Student: The target is Phasin protein: MSTIQTGGFRRQRDHFEPQDADPQEQRRLRGLLEQIDYAAFVANREVIGQLLPKVDAAAFQRLAVLTATARGKWVAESLRQSESGAPSTVDQIARLTAARAAYEELAEAYEGLRRMVERGYLSLR

The starting minibinder is: SAADDLQRKLNRLKRRYGDDPRFKRLERLFRQAISILRQIEREERDPDGDDDEILRLLAQLIIVLRRIIVANTKVIENNAQ

The two are predicted to dock like this:
Amino acid sequence: MSTIQTGGFRRQRDHFEPQDADPQEQRRLRGLLEQIDYAAFVANREVIGQLLPKVDAAAFQRLAVLTATARGKWVAESLRQSESGAPSTVDQIARLTAARAAYEELAEAYEGLRRMVERGYLSLR
Amino acid sequence: SAADDLQRKLNRLKRRYGDDPRFKRLERLFRQAISILRQIEREERDPDGDDDEILRLLAQLIIVLRRIIVANTKVIENNAQ
Repeated sequence: MSTIQTGGFRRQRDHFEPQDADPQEQRRLRGLLEQIDYAAFVANREVIGQLLPKVDAAAFQRLAVLTATARGKWVAESLRQSESGAPSTVDQIARLTAARAAYEELAEAYEGLRRMVERGYLSLR
Repeated sequence: SAADDLQRKLNRLKRRYGDDPRFKRLERLFRQAISILRQIEREERDPDGDDDEILRLLAQLIIVLRRIIVANTKVIENNAQ
């Protein structure tokens, strides 16, 4: 596939922009973006480190157990309600919804913690 | 305390970025995190405190932290350009 060198025929020439092929400008832009990325990483790690300084492997494991327990409670409530055969009451629906939400929130938190460790925002003690 | 440290960080960020419209979301998230941390501290000091409640509060805090990472990154990126 041949490349046309005519710069898009006035598409962007009216704007004050640096040329795409300028090596000095590309190095400058790359350096700026790296500084921004690093600043964001450092700032986020500082915040996380102040918030979660006591997370260790035992806390991680306890969160996993709590998540599994919440899933078990949700399944158990589903089975209990199915035994009646009658249409669900407002209270029954509320209990099932709360049990599901409790499980889903804990599962999301567990995955979030795992990803923060993987990305270097947090170190396990 | 972690809550006091985070409050000081929020105050510094507010002085630096308080006029940025993107900071409002970051501020709400910081206030949520501070509130959760103070609840954790109360549970830890209570001799009748519930370890499972502390873990649920920690789970909530982790969710808020992920949102803070996104919001803080946007504020930093917007003010670096």

All structures and binding outcomes here are predictions from modeled complexes, not measurements.

What happens to binding with I63M+I69Y, in the binder's third helix?

Tutor: The starting design has no reliable placement on the target, so neither isoleucine has contacts to name. Predicted binding goes down. The candidate's placement is also uncertain, and neither change can be blamed alone.

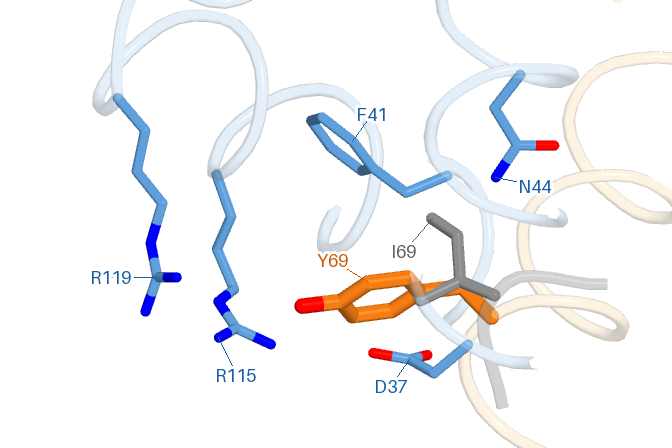
I69Y near target Asp37, Asn44 and Arg115, with the old binder overlaid on the new pose, the old side chain gray, the new one orange and target residues blue. Here and below, any dashes link polar atoms that lie close in one sampled model; the text counts only contacts that most of the models share.

Student: Which direction does binding move with I62T, in the same helix?

Tutor: Binder Ile62 has no dependable contacts either. The prediction moves downward. Threonine is smaller and more polar, but without a trustworthy pose the cause stays open.

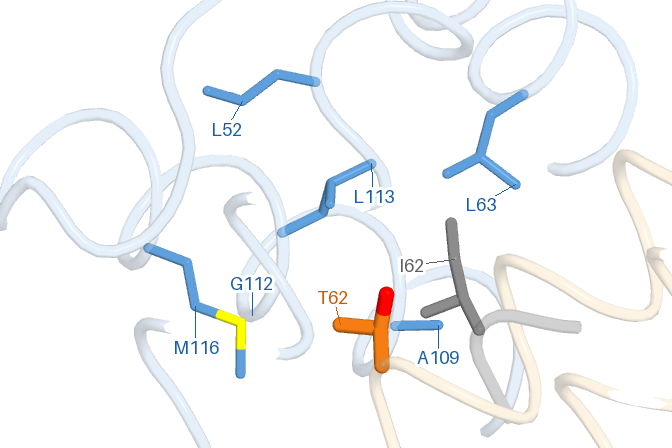
I62T with target Leu52, Ala109, Gly112 and Leu113.

Student: Could I76F, near that helix's end, cost the binder some grip?

Tutor: What binder Ile76 touches is unclear. Yes, the predicted grip loosens. The phenylalanine candidate also lacks a settled position, so contacts offer no explanation.

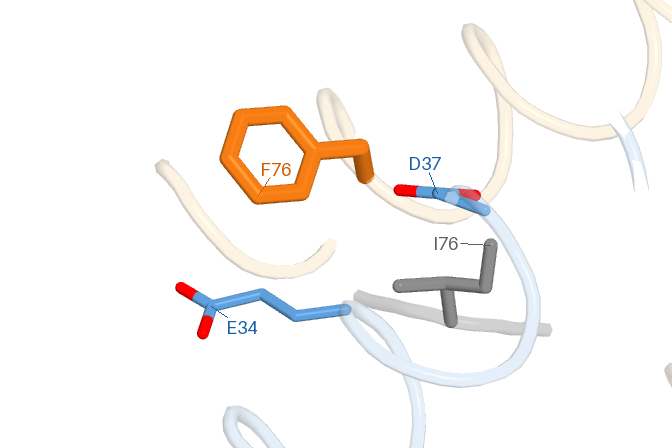
I76F near target Glu34 and Asp37, with the old binder overlaid on the new pose.

Student: Tell me plainly whether A2Q, in the first helix, helps or harms binding.

Tutor: Binder Ala2 has no assignable partner. The change harms predicted binding, and the docking stays too uncertain to say why. The starting design remains the parent sequence.

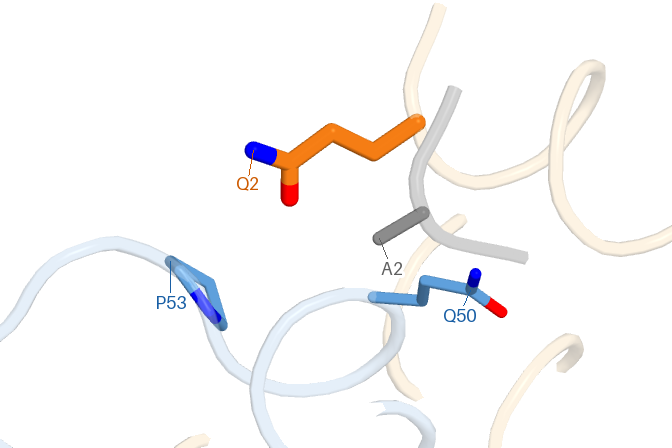
A2Q with target Gln50 and Pro53.

Student: What happens to binding in the N72Q candidate?

Tutor: Binder Asn72, in the third helix, has no reliable contacts. Predicted binding goes up, and a credible pose appears. Gln72 rests against target Ala43 and hydrogen-bonds to its backbone and to target Asn44. The extra methylene probably lets the amide reach both partners. This becomes the parent sequence.

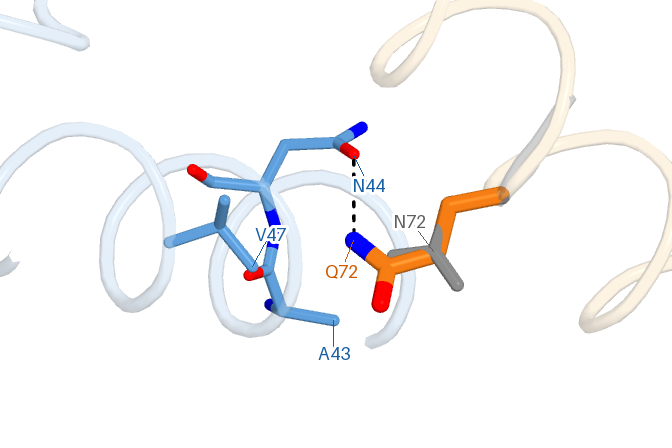
N72Q with target Ala43, Asn44 and Val47.

Student: Which direction does binding move with I63S?

Tutor: Binder Ile63 now lies against target Glu108 and Ala109. The prediction moves downward, and the pose becomes uncertain. Serine is probably too small and polar to replace that packing.

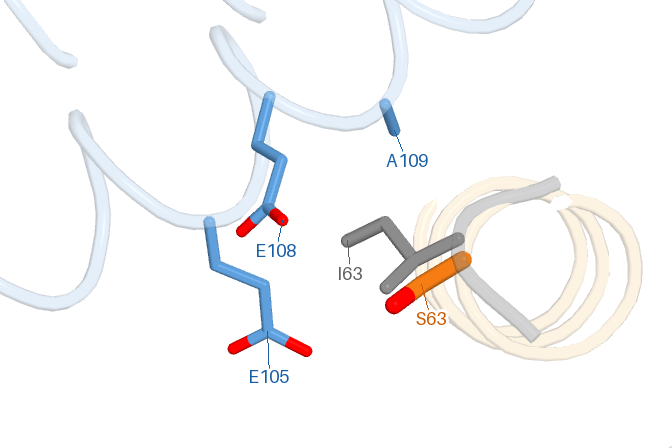
I63S with target Glu105, Glu108 and Ala109.

Student: Could I68F, also in the third helix, cost some grip?

Tutor: Binder Ile68 only grazes target Asn44 and Val47. Yes, the modeled grip loosens sharply, and no reliable placement remains. A rigid ring may not fit there, though such light contacts hardly explain the loss.

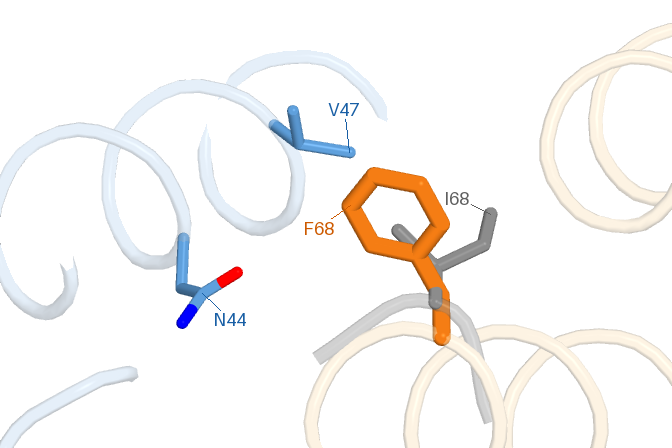
I68F overlaid on the earlier design's pose, beside target Asn44 and Val47.

Student: Does A2Q help or harm on the current parent sequence?

Tutor: Binder Ala2 now just brushes target Gln50. This time the change helps predicted binding. Gln2 hydrogen-bonds to the backbone of target Gln50 and meets Pro53. Elsewhere, binder Lys9 gains contact with target Val47, while binder Glu44 loses a salt bridge to target Lys54. Given the earlier result, Gln2 seems useful only once Gln72 establishes the pose. A2Q is kept.

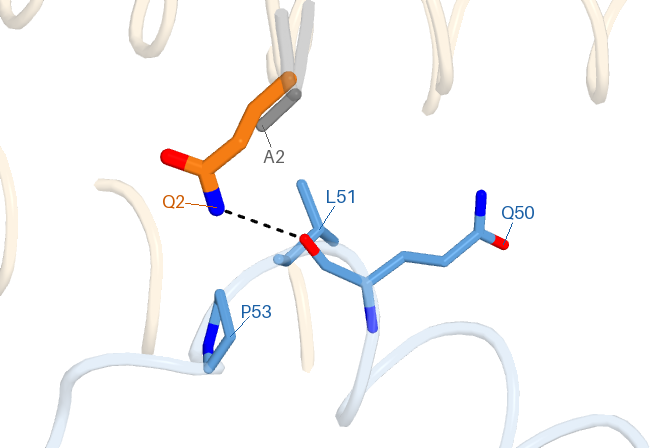
A2Q with target Gln50, Leu51 and Pro53.

Student: What happens to binding with Q60Y?

Tutor: Binder Gln60, in the third helix, scarcely reaches target Glu105. Predicted binding falls steeply, and the docking becomes unreliable. A bulky aromatic ring may be a poor partner for this acidic spot.

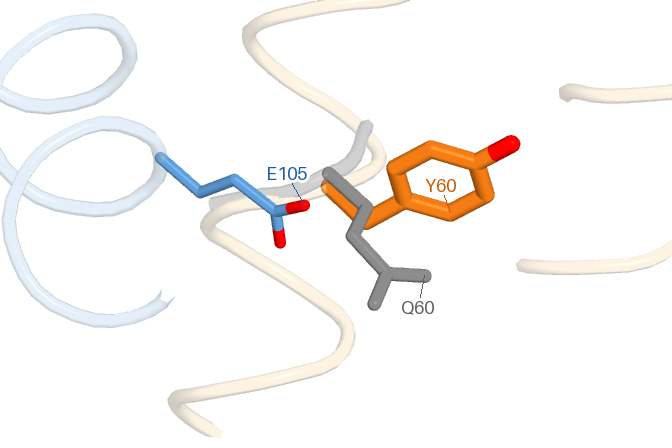
Q60Y with target Glu105.

Student: Which way does binding move with I63L?

Tutor: Binder Ile63 sits against target Glu105, Glu108 and Ala109. The prediction stays about flat. Leucine covers the same residues, while binder Arg66 gains a salt bridge to target Glu108 and loses contact with Met116. Unlike serine, leucine preserves the hydrophobic bulk that seems to matter. The parent sequence keeps isoleucine.

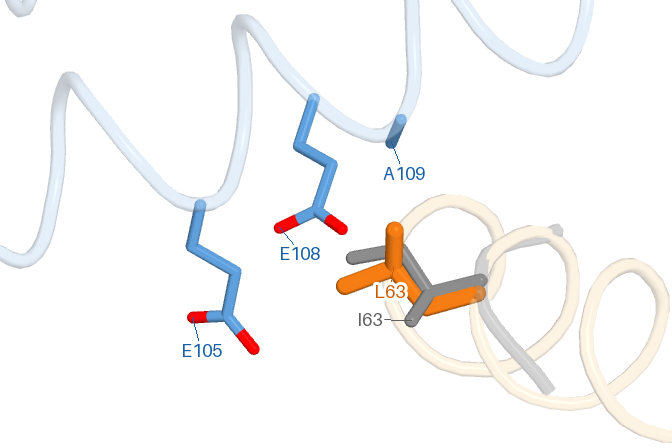
I63L with target Glu105, Glu108 and Ala109.

Student: Could I76K cost the binder some grip?

Tutor: Binder Ile76 rests on target Ala40. Yes, the predicted grip loosens greatly, leaving no dependable pose. Alanine's methyl group offers a charge no partner, so lysine probably suits it poorly.

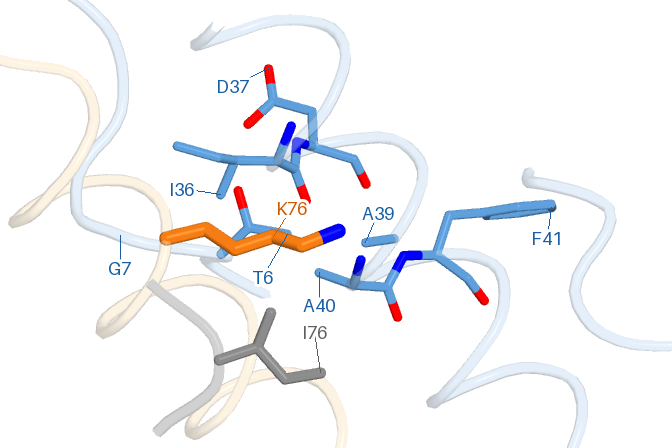
I76K overlaid on the earlier design's pose, near target Ile36, Asp37 and Ala40.

Student: Tell me plainly whether E77R helps or harms.

Tutor: Binder Glu77, late in the third helix, lies near target Asp37, another negative residue. The change helps predicted binding. Arg77 forms a salt bridge with that aspartate, probably turning repulsion into attraction, although binder Leu55 loses contact with target Leu66. E77R joins the parent sequence.

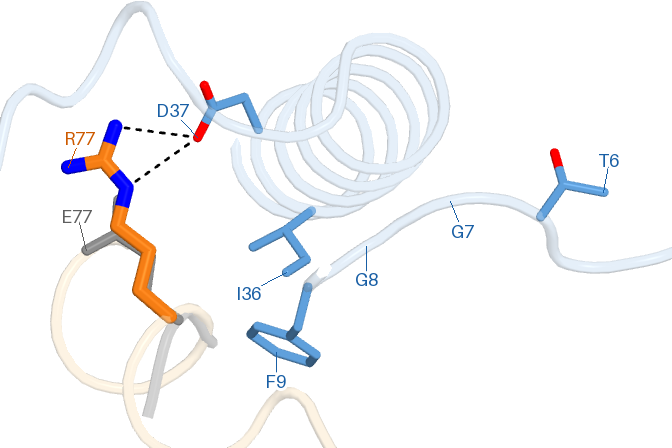
E77R with target Phe9, Ile36 and Asp37.

Student: What happens to binding in the I76W candidate?

Tutor: Binder Ile76 still contacts target Ala40. Predicted binding drops sharply. Yet tryptophan spreads across target Ala39, Ala40 and Ala43, and binder Ile69 gains a backbone hydrogen bond to target Asn44 and contact with Met116. These gains don't explain the loss. With phenylalanine and lysine also faring worse, the position seems to prefer a compact hydrophobic side chain.

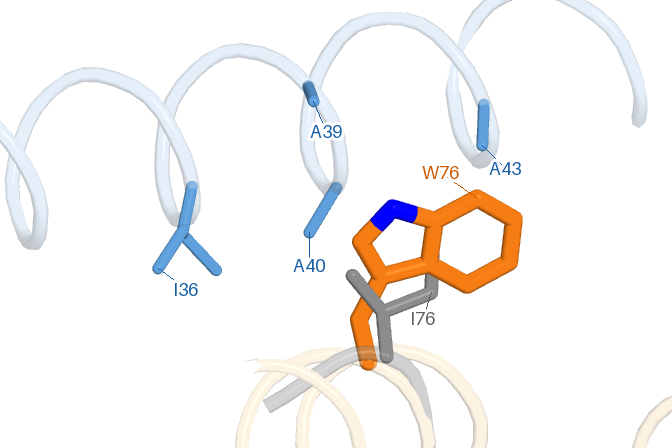
I76W with target Ile36, Ala39, Ala40 and Ala43.

Student: Which direction does binding move with L55N?

Tutor: Binder Leu55, early in the third helix, leans on target Arg62. The prediction moves far downward, and the placement turns uncertain. Leucine may cover arginine's hydrocarbon stem better, and asparagine also tends to destabilize helices.

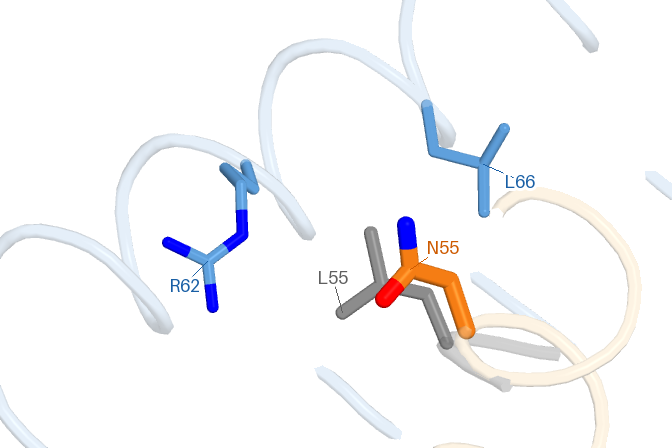
L55N overlaid on the earlier design's pose, near target Arg62 and Leu66.

Student: Could L6F+Q60R cost some grip?

Tutor: Binder Leu6, in the first helix, touches target Leu51, while binder Gln60 skims target Glu105. No, the predicted grip tightens. Phe6 covers target Val47, Gln50 and Leu51, and Arg60 lies along target Glu105 and forms a salt bridge with it. Broader packing and a positive charge, which tyrosine lacks, are both plausible reasons, but their effects can't be separated. Both changes carry forward.

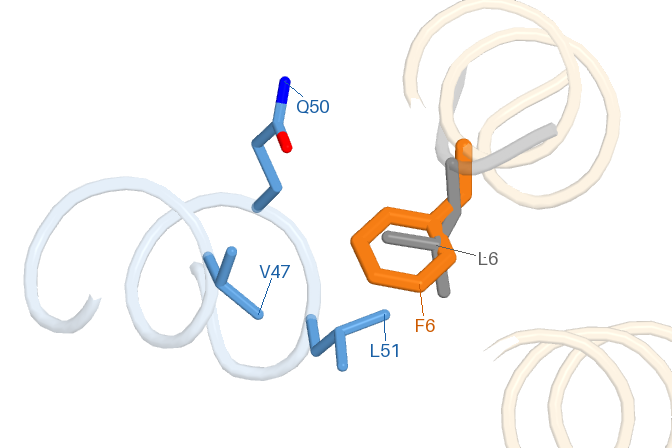
L6F with target Val47, Gln50 and Leu51.

Student: Plainly, does I62W help or harm?

Tutor: Binder Ile62 nestles among target Leu52, Ala109, Gly112 and Leu113. The change greatly harms predicted binding. Tryptophan instead meets target Ile48, Val55, Leu113, Met116 and Leu122, and binder Leu65 loses contact with target Leu52. The large ring probably disturbs a close fit. Smaller, polar threonine also fares worse, suggesting that both size and hydrophobicity matter.

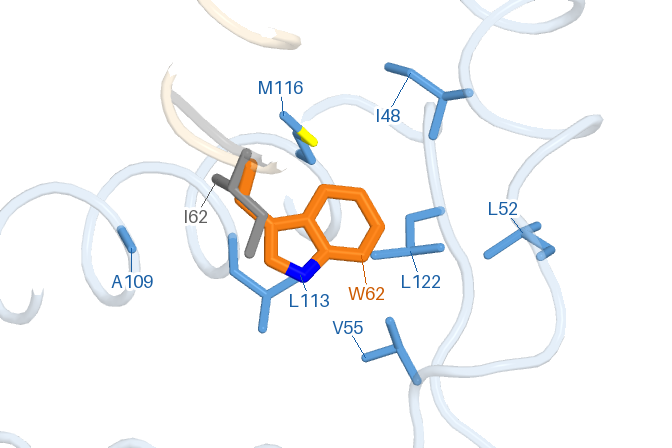
I62W with target Ile48, Leu52, Leu113 and Met116.

Student: Which design comes out best, and what does this target want?

Tutor: The best carries A2Q+L6F+Q60R+N72Q+E77R. It is predicted to bind far better than the start, with a confidently modeled interface: SQADDFQRKLNRLKRRYGDDPRFKRLERLFRQAISILRQIEREERDPDGDDDEILRLLARLIIVLRRIIVAQTKVIRNNAQ

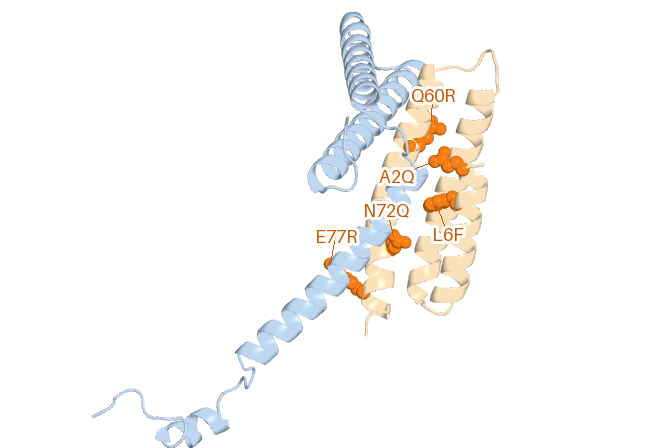
The whole final complex, with the target pale blue, the binder pale orange and side chains that differ from the start as orange spheres.

Tutor: The predictions favor a helix with medium-sized hydrophobic side chains at its center. Binder Ile62, Leu65 and Ile69 together cover target Ile48, Leu51, Leu52 and Leu113. Around them, the binder does best with leucine at 55, isoleucine or leucine at 63, and isoleucine at 68 and 76.

They also favor polar side chains long enough to reach their partners: binder Gln72 for target Ala43 and Asn44, and, with that in place, binder Gln2 for the backbone of target Gln50 and Leu51. Binder Arg77 suits acidic target Asp37. Binder Arg60 against target Glu105 and binder Phe6 over target Val47 and Leu51 are favored as a pair.

The predictions argue against polar replacements at binder positions 55, 62, 63 and 76, and against aromatic rings at 60, 62, 68 and 76, even where a ring touches more of the target.